A tryptophan on a β-strand stands at the centre of this site on a DUF4279 domain-containing protein from Rhizobium. To one side runs a segment rich in alanine and arginine, and to the other lie strands bearing aromatic rings and an aspartate. The binder is a nanobody.

Target: MTKSEKTGSVSIYFHGANLDPENVTRFLGVKPDAHWKAGAERSLANSATARARTGMWTLSISLMTYNVSEALAKLVDALGNNFPDILSLPGIESGYVDIFVCISRDQSDAGYTLRLSNADISSISAAGLDVQVTVSVDED

Starting nanobody: EVQLVESGGGLVQPGRSLTLSCAASGFFVRNYIMGWYRQAPGKQRELVAAIFHIGTDYADSVKGRFTISRDNAKNSIYLQMNSLRPEDTALYYCAAEDIKTGEVYWGQGTQVTVSS

In silico complex, binder last:
């Protein structure tokens, strides 16, 4: 069996009732990992669907290869020079940077350090976005 | 390996409350559209509630009575069921859709029976 590793990700999310994913992609110059418009039907069963109440655009960098600092740098770099102006794009109501880390019990007991560079913080702040951090401890 | 494990089902009297839990492994619930579905004997499986990264969707029959929630740190979703009615009796399934691929995974279900 191939062992599934939980490592986490560093992601950007944009939301809005009138979000047009193609406009976001064109504005930033980078393709998202997933996107949809408000009202998109997501079928989890043949005869039953869930409908998204808001549009969404997201891009993620896996922590499988990178630590948080490296992944955040890659994400900010990928978002490009127009990223600080993203909230001015019609249809974007909100956005945030999401840092999700899954750590072992040993890492939790030893203390886990999460480092964010001044350059990356400055870019996110210029875009007017919050950073949300979630740490999951693998109890194994 | 992707797994979804439901728990919290049981027999309850009408008007009472019950909380269902679904623990996920092999993926992070934060990256998936998560949902609760139910199937009563002789009926089609139906959506009860879904939670997206932002926003929720509920079947009309449960709005105001049921609340779906997600705990990303515990990699779990929940369904708080209040004011239970006999027509809520069903096998309740946890489901997950990978937003990148569209693949859907299902749990084995947990039985909820609402009876006097």
């Amino acid at each position: 069996m191939t062992k599934s590793e939980k490592t986490g990700s560093v992601s950007i999310y944009f939301h809005g009732a009138n979000l047009d994913p193609e406009n976001v992609t064109r504005f930033l110059g980078v393709k998202p990992d997933a996107h949809w418009k408000a009202g998109a039907e997501r079928s989890l069963a043949n005869s039953a669907t869930a409908r998204a109440r808001t549009g969404m655009w997201t891009l993620s960098i896996s922590l499988m290869t990178y630590n948080v600092s490296e992944a955040l740098a890659k994400l900010v770099d990928a978002l490009g020079n127009n990223f600080p102006d993203i909230l001015s794009l019609p249809g974007i109501e909100s956005g945030y940077v999401d840092i999700f880390v899954c750590i072992s019990r040993d890492q939790s007991d030893a203390g886990y350090t999460l480092r964010l560079s001044n350059a990356d913080i400055s870019s996110i702040s210029a875009a007017g976005l919050d950073v949300q951090v979630t740490v999951s401890v693998d109890e194994d | 390996e992707v797994q979804l494990v439901e728990s919290g089902g049981g027999l309850v009297q009408p008007g009472r409350s019950l909380t269902l839990s679904c623990a996920a492994s092999g993926f992070f619930v934060r990256n998936y559209i998560m949902g609760w579905y139910r199937q009563a004997p002789g009926k089609q499986r139906e959506l009860v509630a879904a939670i997206f990264h932002i926003g929720t969707d509920y079947a009309d029959s449960v709005k105001g009575r049921f609340t779906i929630s997600r705990d990303n740190a515990k990699n779990s979703i929940y369904l708080q069921m209040n004011s239970l009615r006999p027509e809520d009796t069903a096998l309740y399934y946890c489901a997950a859709e990978d937003i990148k691929t569209g693949e859907v995974y299902w749990g084995q279900g947990t039985q909820v029976t609402v009876s006097s």

Every structure and binding outcome here is computed, with nothing measured at the bench. Numbering is sequential along each chain and follows no antibody scheme. Each mutant is made from and compared with the reference, the best design so far.

R30L+A50W changes Arg30 in CDR1, which forms a salt bridge with target Asp98 and lies against target Phe100, and Ala50 in CDR2, which grazes the target's own Ala50. Predicted affinity is about the same, so the reference stays. In a shifted pose, Leu30 touches both of arginine's partners, while Trp50 meets target Trp36, Arg42 and Ala52. Binder Ile33 and Phe52 lose Arg42, so gains and losses may cancel.

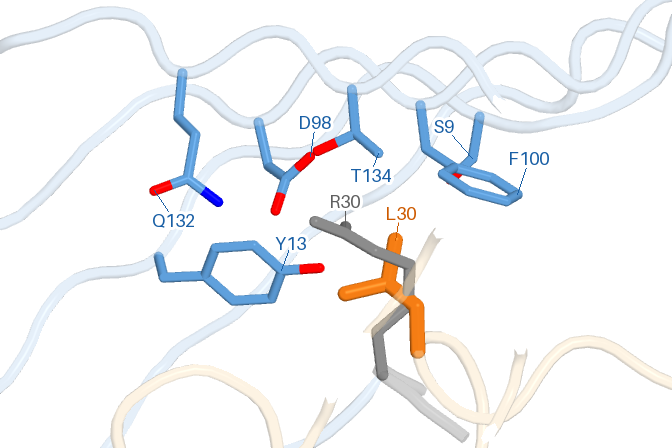
R30L, with the old side chain gray, the new one orange, and target residues including Asp98 and Phe100 blue. The close-ups each come from a single predicted structure, whose polar contacts are dashed; the text goes by what most predictions agree on, which may be fewer bonds.

D57S replaces a CDR2 aspartate that hydrogen-bonds to the backbone of target Arg51 and pairs with target Arg53. This mutant is predicted to bind far more weakly. It cannot be placed reliably, and serine is probably too short, as well as uncharged, to keep those links.

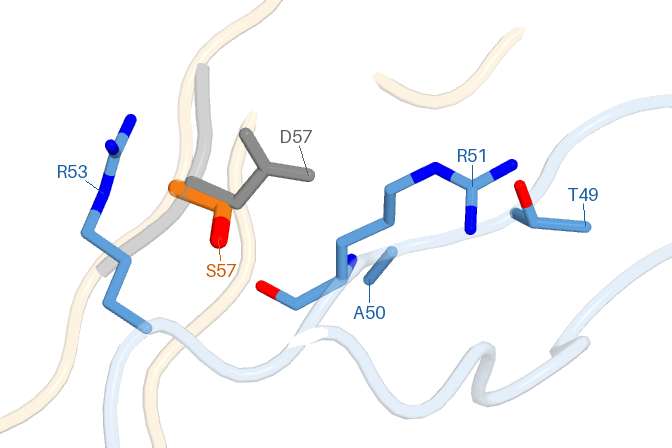
D57S laid onto the reference pose, near target Arg51 and Arg53.

R30K puts a different positive residue where the binder's arginine meets target Asp98 and Phe100. Predicted affinity decreases sharply, and no trustworthy pose emerges. Charge alone seems insufficient, perhaps because lysine lacks arginine's flat, hydrogen-bonding head.

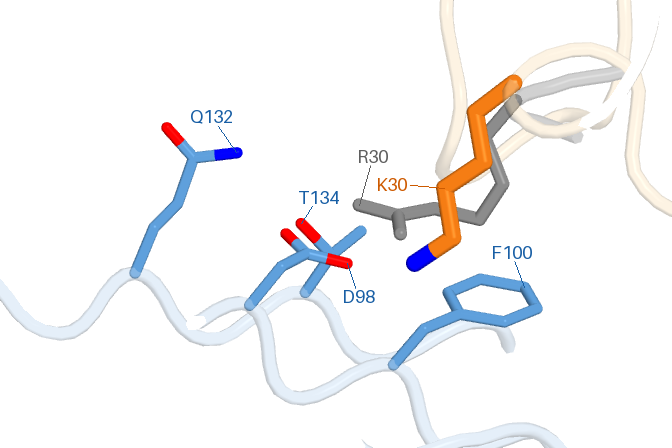
R30K laid onto the reference pose, near target Asp98 and Phe100.

F28Y+R30I alters the same arginine along with binder Phe28, which nestles against target Lys6, Phe100 and Cys102. The predicted effect is strongly negative. With the pose uncertain, the added hydroxyl, the lost salt bridge or both could be responsible.

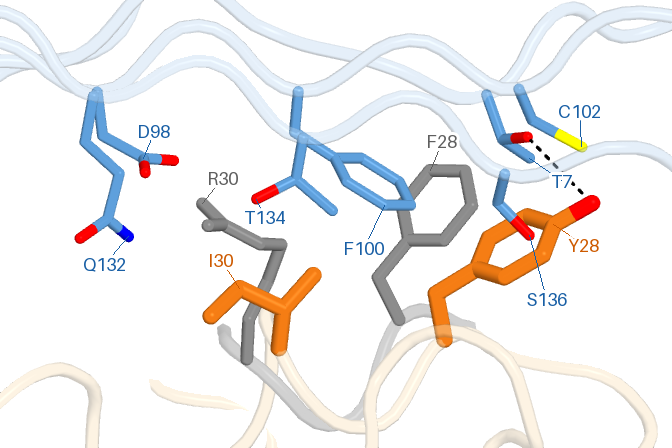
F28Y+R30I beside target Asp98, Phe100 and Cys102.

D57W substitutes an indole for the carboxylate that holds target Arg51 and Arg53. It is predicted to diminish binding and leaves the nanobody without a well-defined position. Like serine, tryptophan cannot form the salt bridge, which suggests that the acidic group matters.

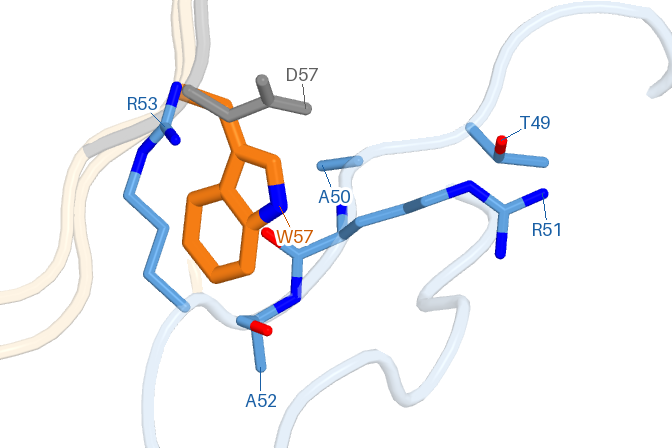
D57W laid onto the reference pose, along target Thr49 to Arg53.

A50W on its own enlarges the binder alanine that skims target Ala50. Predicted affinity decreases, with no dependable pose. The bulky ring may be hard to accommodate, a cost that R30L apparently offsets when the two come together.

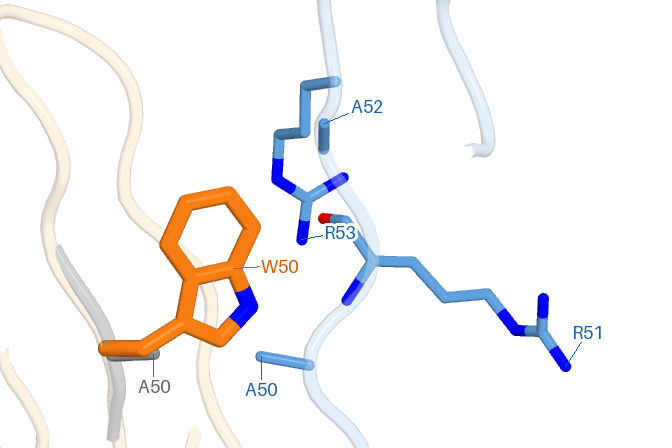
A50W laid onto the reference pose, along target Ala50 to Arg53.

R30H exchanges the arginine spanning target Asp98 and Phe100 for an imidazole. The mutant is predicted to bind more tightly and becomes the reference. His30 hydrogen-bonds to Asp98 and rests against target Phe100 and Thr134, so a compact polar ring seems to suit both the acid and its aromatic neighbour. The pose also shifts, bringing binder Phe52 onto target Tyr13 and releasing framework contacts with target Ala48 and Ala50.

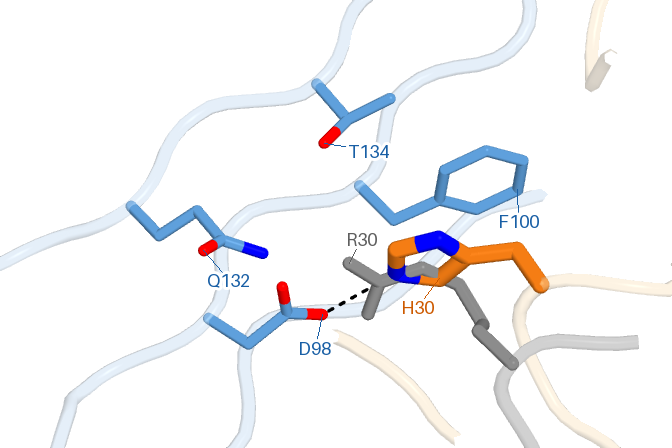
R30H among target Asp98, Phe100 and Thr134.

I33V trims a CDR1 side chain that now sits on target Trp36 and Leu44. Predicted binding hardly changes, and the reference is kept. Val33 only brushes Trp36, but binder Trp106 picks up Leu44 in the adjusted pose, which may compensate.

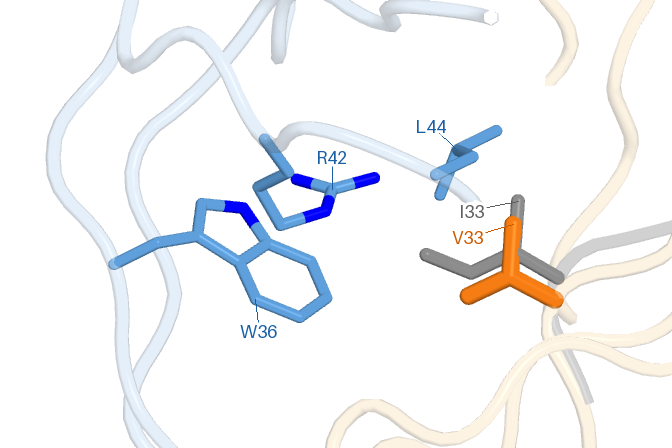
I33V next to target Trp36, Arg42 and Leu44.

I54R+E97L changes Ile54 in CDR2, in marginal contact with target Gln132, and Glu97 in CDR3, which pairs with target Arg42 and touches Leu44 nearby. The modelled interface improves, and both mutations are carried forward. Arg54 still only skims Gln132, Leu97 scarcely reaches Arg42, and a shift settles binder His30 against target Asp98. These contacts do not readily explain the gain, and neither mutation can be credited alone.

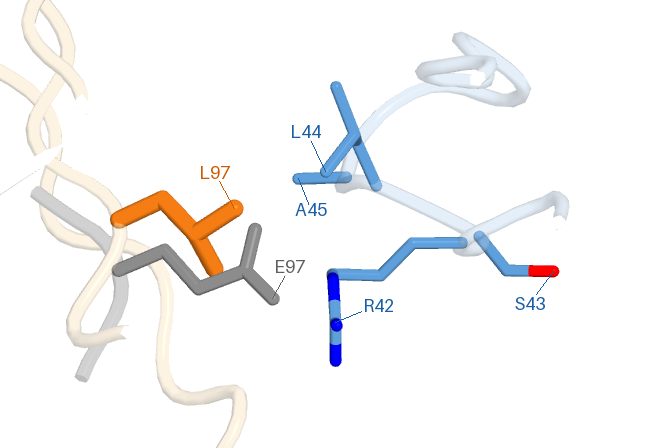
E97L beside target Arg42 and Leu44.

H30A+D57E removes the ring bonded to target Asp98 and lengthens the acid paired with target Arg53. Binding is predicted to be much weaker, and the complex has no convincing arrangement. Losing the histidine's contacts, misplacing the carboxylate or both could account for this.

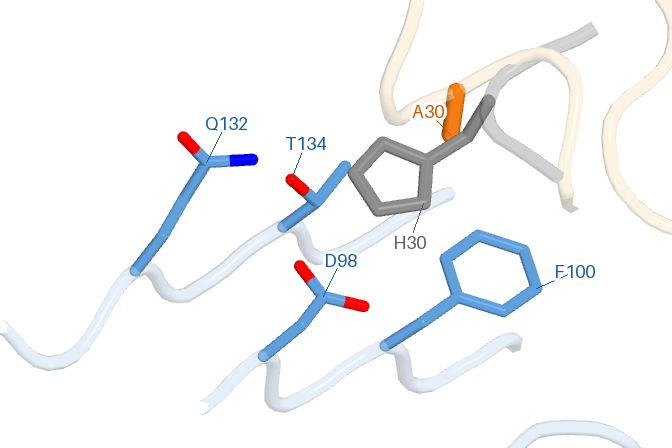
H30A near target Asp98, Phe100 and Thr134.

H30F offers a nonpolar ring where the binder's histidine contacts target Asp98, Phe100 and Thr134. The modelled interface deteriorates. Phe30 touches all three but makes no hydrogen bond to Asp98, probably leaving that carboxylate covered without a good partner.

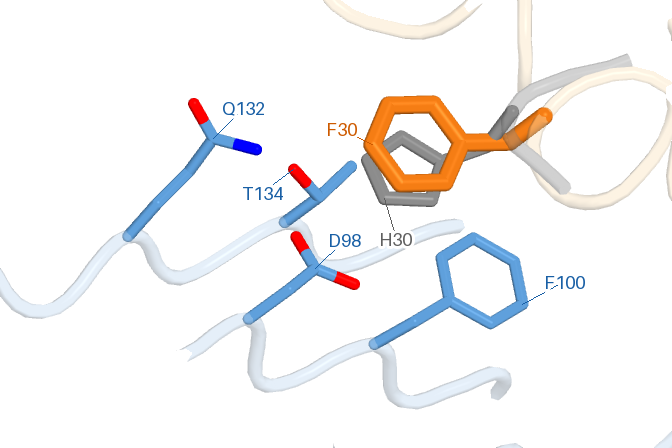
H30F among target Asp98, Phe100 and Thr134.

F28L+N31K alters two CDR1 residues: Phe28, now against target Met1, Phe100 and Cys102, and Asn31, lightly touching target Ser9 and Phe100. Predicted affinity decreases steeply, and no reliable pose is found. Leucine may fill the aromatic patch poorly, or lysine may be unwelcome beside it.

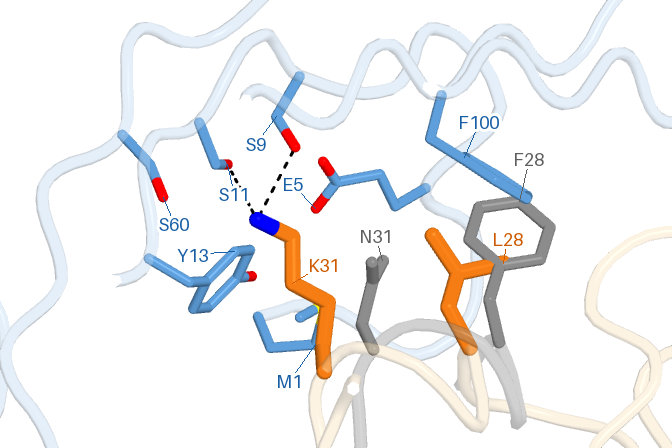
F28L+N31K with target Met1, Ser9, Tyr13 and Phe100.

H53R replaces a CDR2 histidine that contacts target Tyr13, Tyr96 and Asp98 and hydrogen-bonds to Tyr96. The predicted effect is negative. In a shifted pose, Arg53 gains a hydrogen bond to Tyr13 and a salt bridge with Asp98 but loses Tyr96. The new bonds may not repay the cost of confining a long, charged side chain.

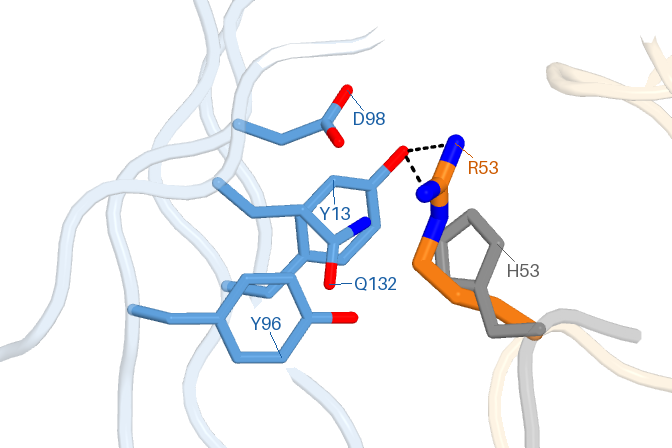
H53R near target Tyr13, Tyr96 and Asp98, with the old binder laid onto the new pose.

N31L swaps in a hydrophobic side chain where the binder's asparagine grazes target Ser9 and Phe100. The predicted effect is about neutral, so asparagine stays. Leu31 makes fuller contact with Phe100, which apparently adds little.

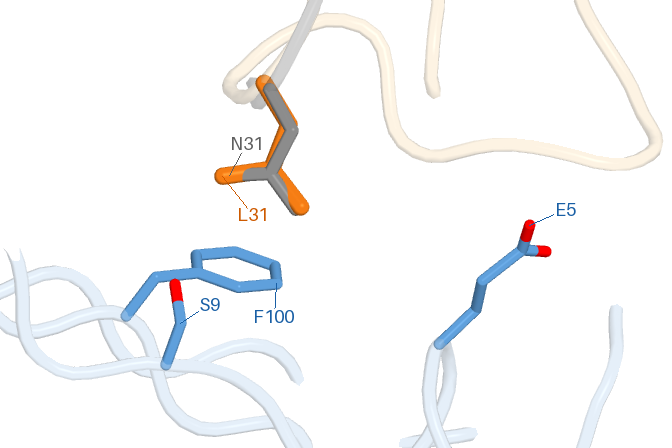
N31L beside target Glu5, Ser9 and Phe100.

H53P+L97E replaces the histidine on target Tyr13, Tyr96 and Asp98, and restores glutamate where leucine just reaches target Arg42. The pair is predicted to boost binding greatly and gives the new reference. Pro53 sits against Tyr13, and Glu97 regains its salt bridge. As the pose shifts, binder Phe52 leaves Tyr13 for target Trp36, while binder Ile33 and Leu47 meet target Arg42 and Ala50, respectively. Proline may shape CDR2 favorably while glutamate secures Arg42, but their shares cannot be separated.

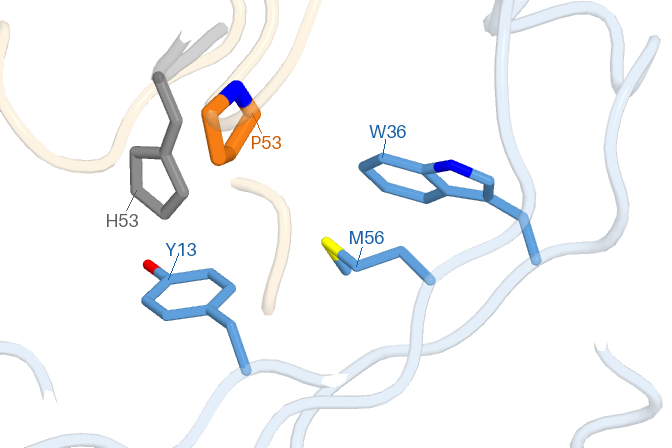
H53P near target Tyr13, Trp36 and Met56, with the old binder laid onto the new pose.

This mutant is the best overall. It differs from the start by R30H+H53P+I54R and is predicted to bind far more tightly, through a confidently modelled interface.

Final nanobody: EVQLVESGGGLVQPGRSLTLSCAASGFFVHNYIMGWYRQAPGKQRELVAAIFPRGTDYADSVKGRFTISRDNAKNSIYLQMNSLRPEDTALYYCAAEDIKTGEVYWGQGTQVTVSS

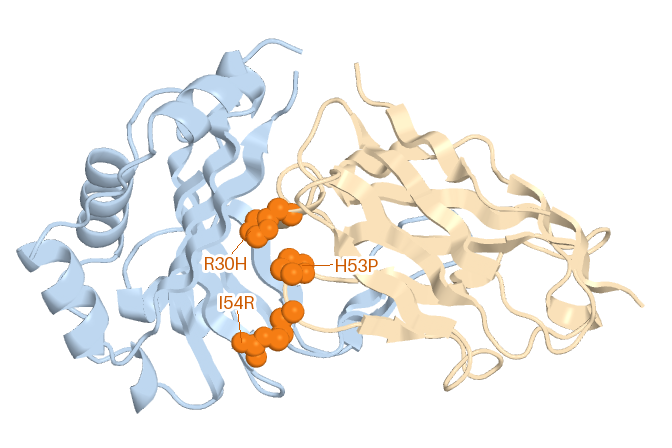
The whole final complex, with the target pale blue, the binder pale orange and side chains that differ from the start as orange spheres.

Against this target, the predictions favor a CDR1 with Phe28 on target Phe100 and Cys102, and a compact, hydrogen-bonding ring at position 30 facing target Asp98. Target Trp36 is best covered by hydrophobic side chains, here binder Ile33, Phe52 and Ile99, with valine tolerated at 33. The best design also places acids by the arginine-rich segment: Asp57 on the backbone of target Arg51, and Glu97 on the side chain of target Arg42, although an improved mutant lacks that salt bridge. Its CDR2 sets Pro53 against target Tyr13 and Arg54 against target His15 and Ser94, each supported only as part of a double mutation.

The predictions disfavor lysine or phenylalanine at binder position 30, serine or tryptophan at 57, arginine at 53, and tryptophan introduced alone at 50. A new salt bridge or extra packing does not by itself raise predicted affinity, and the fit of the whole pose seems to matter as much.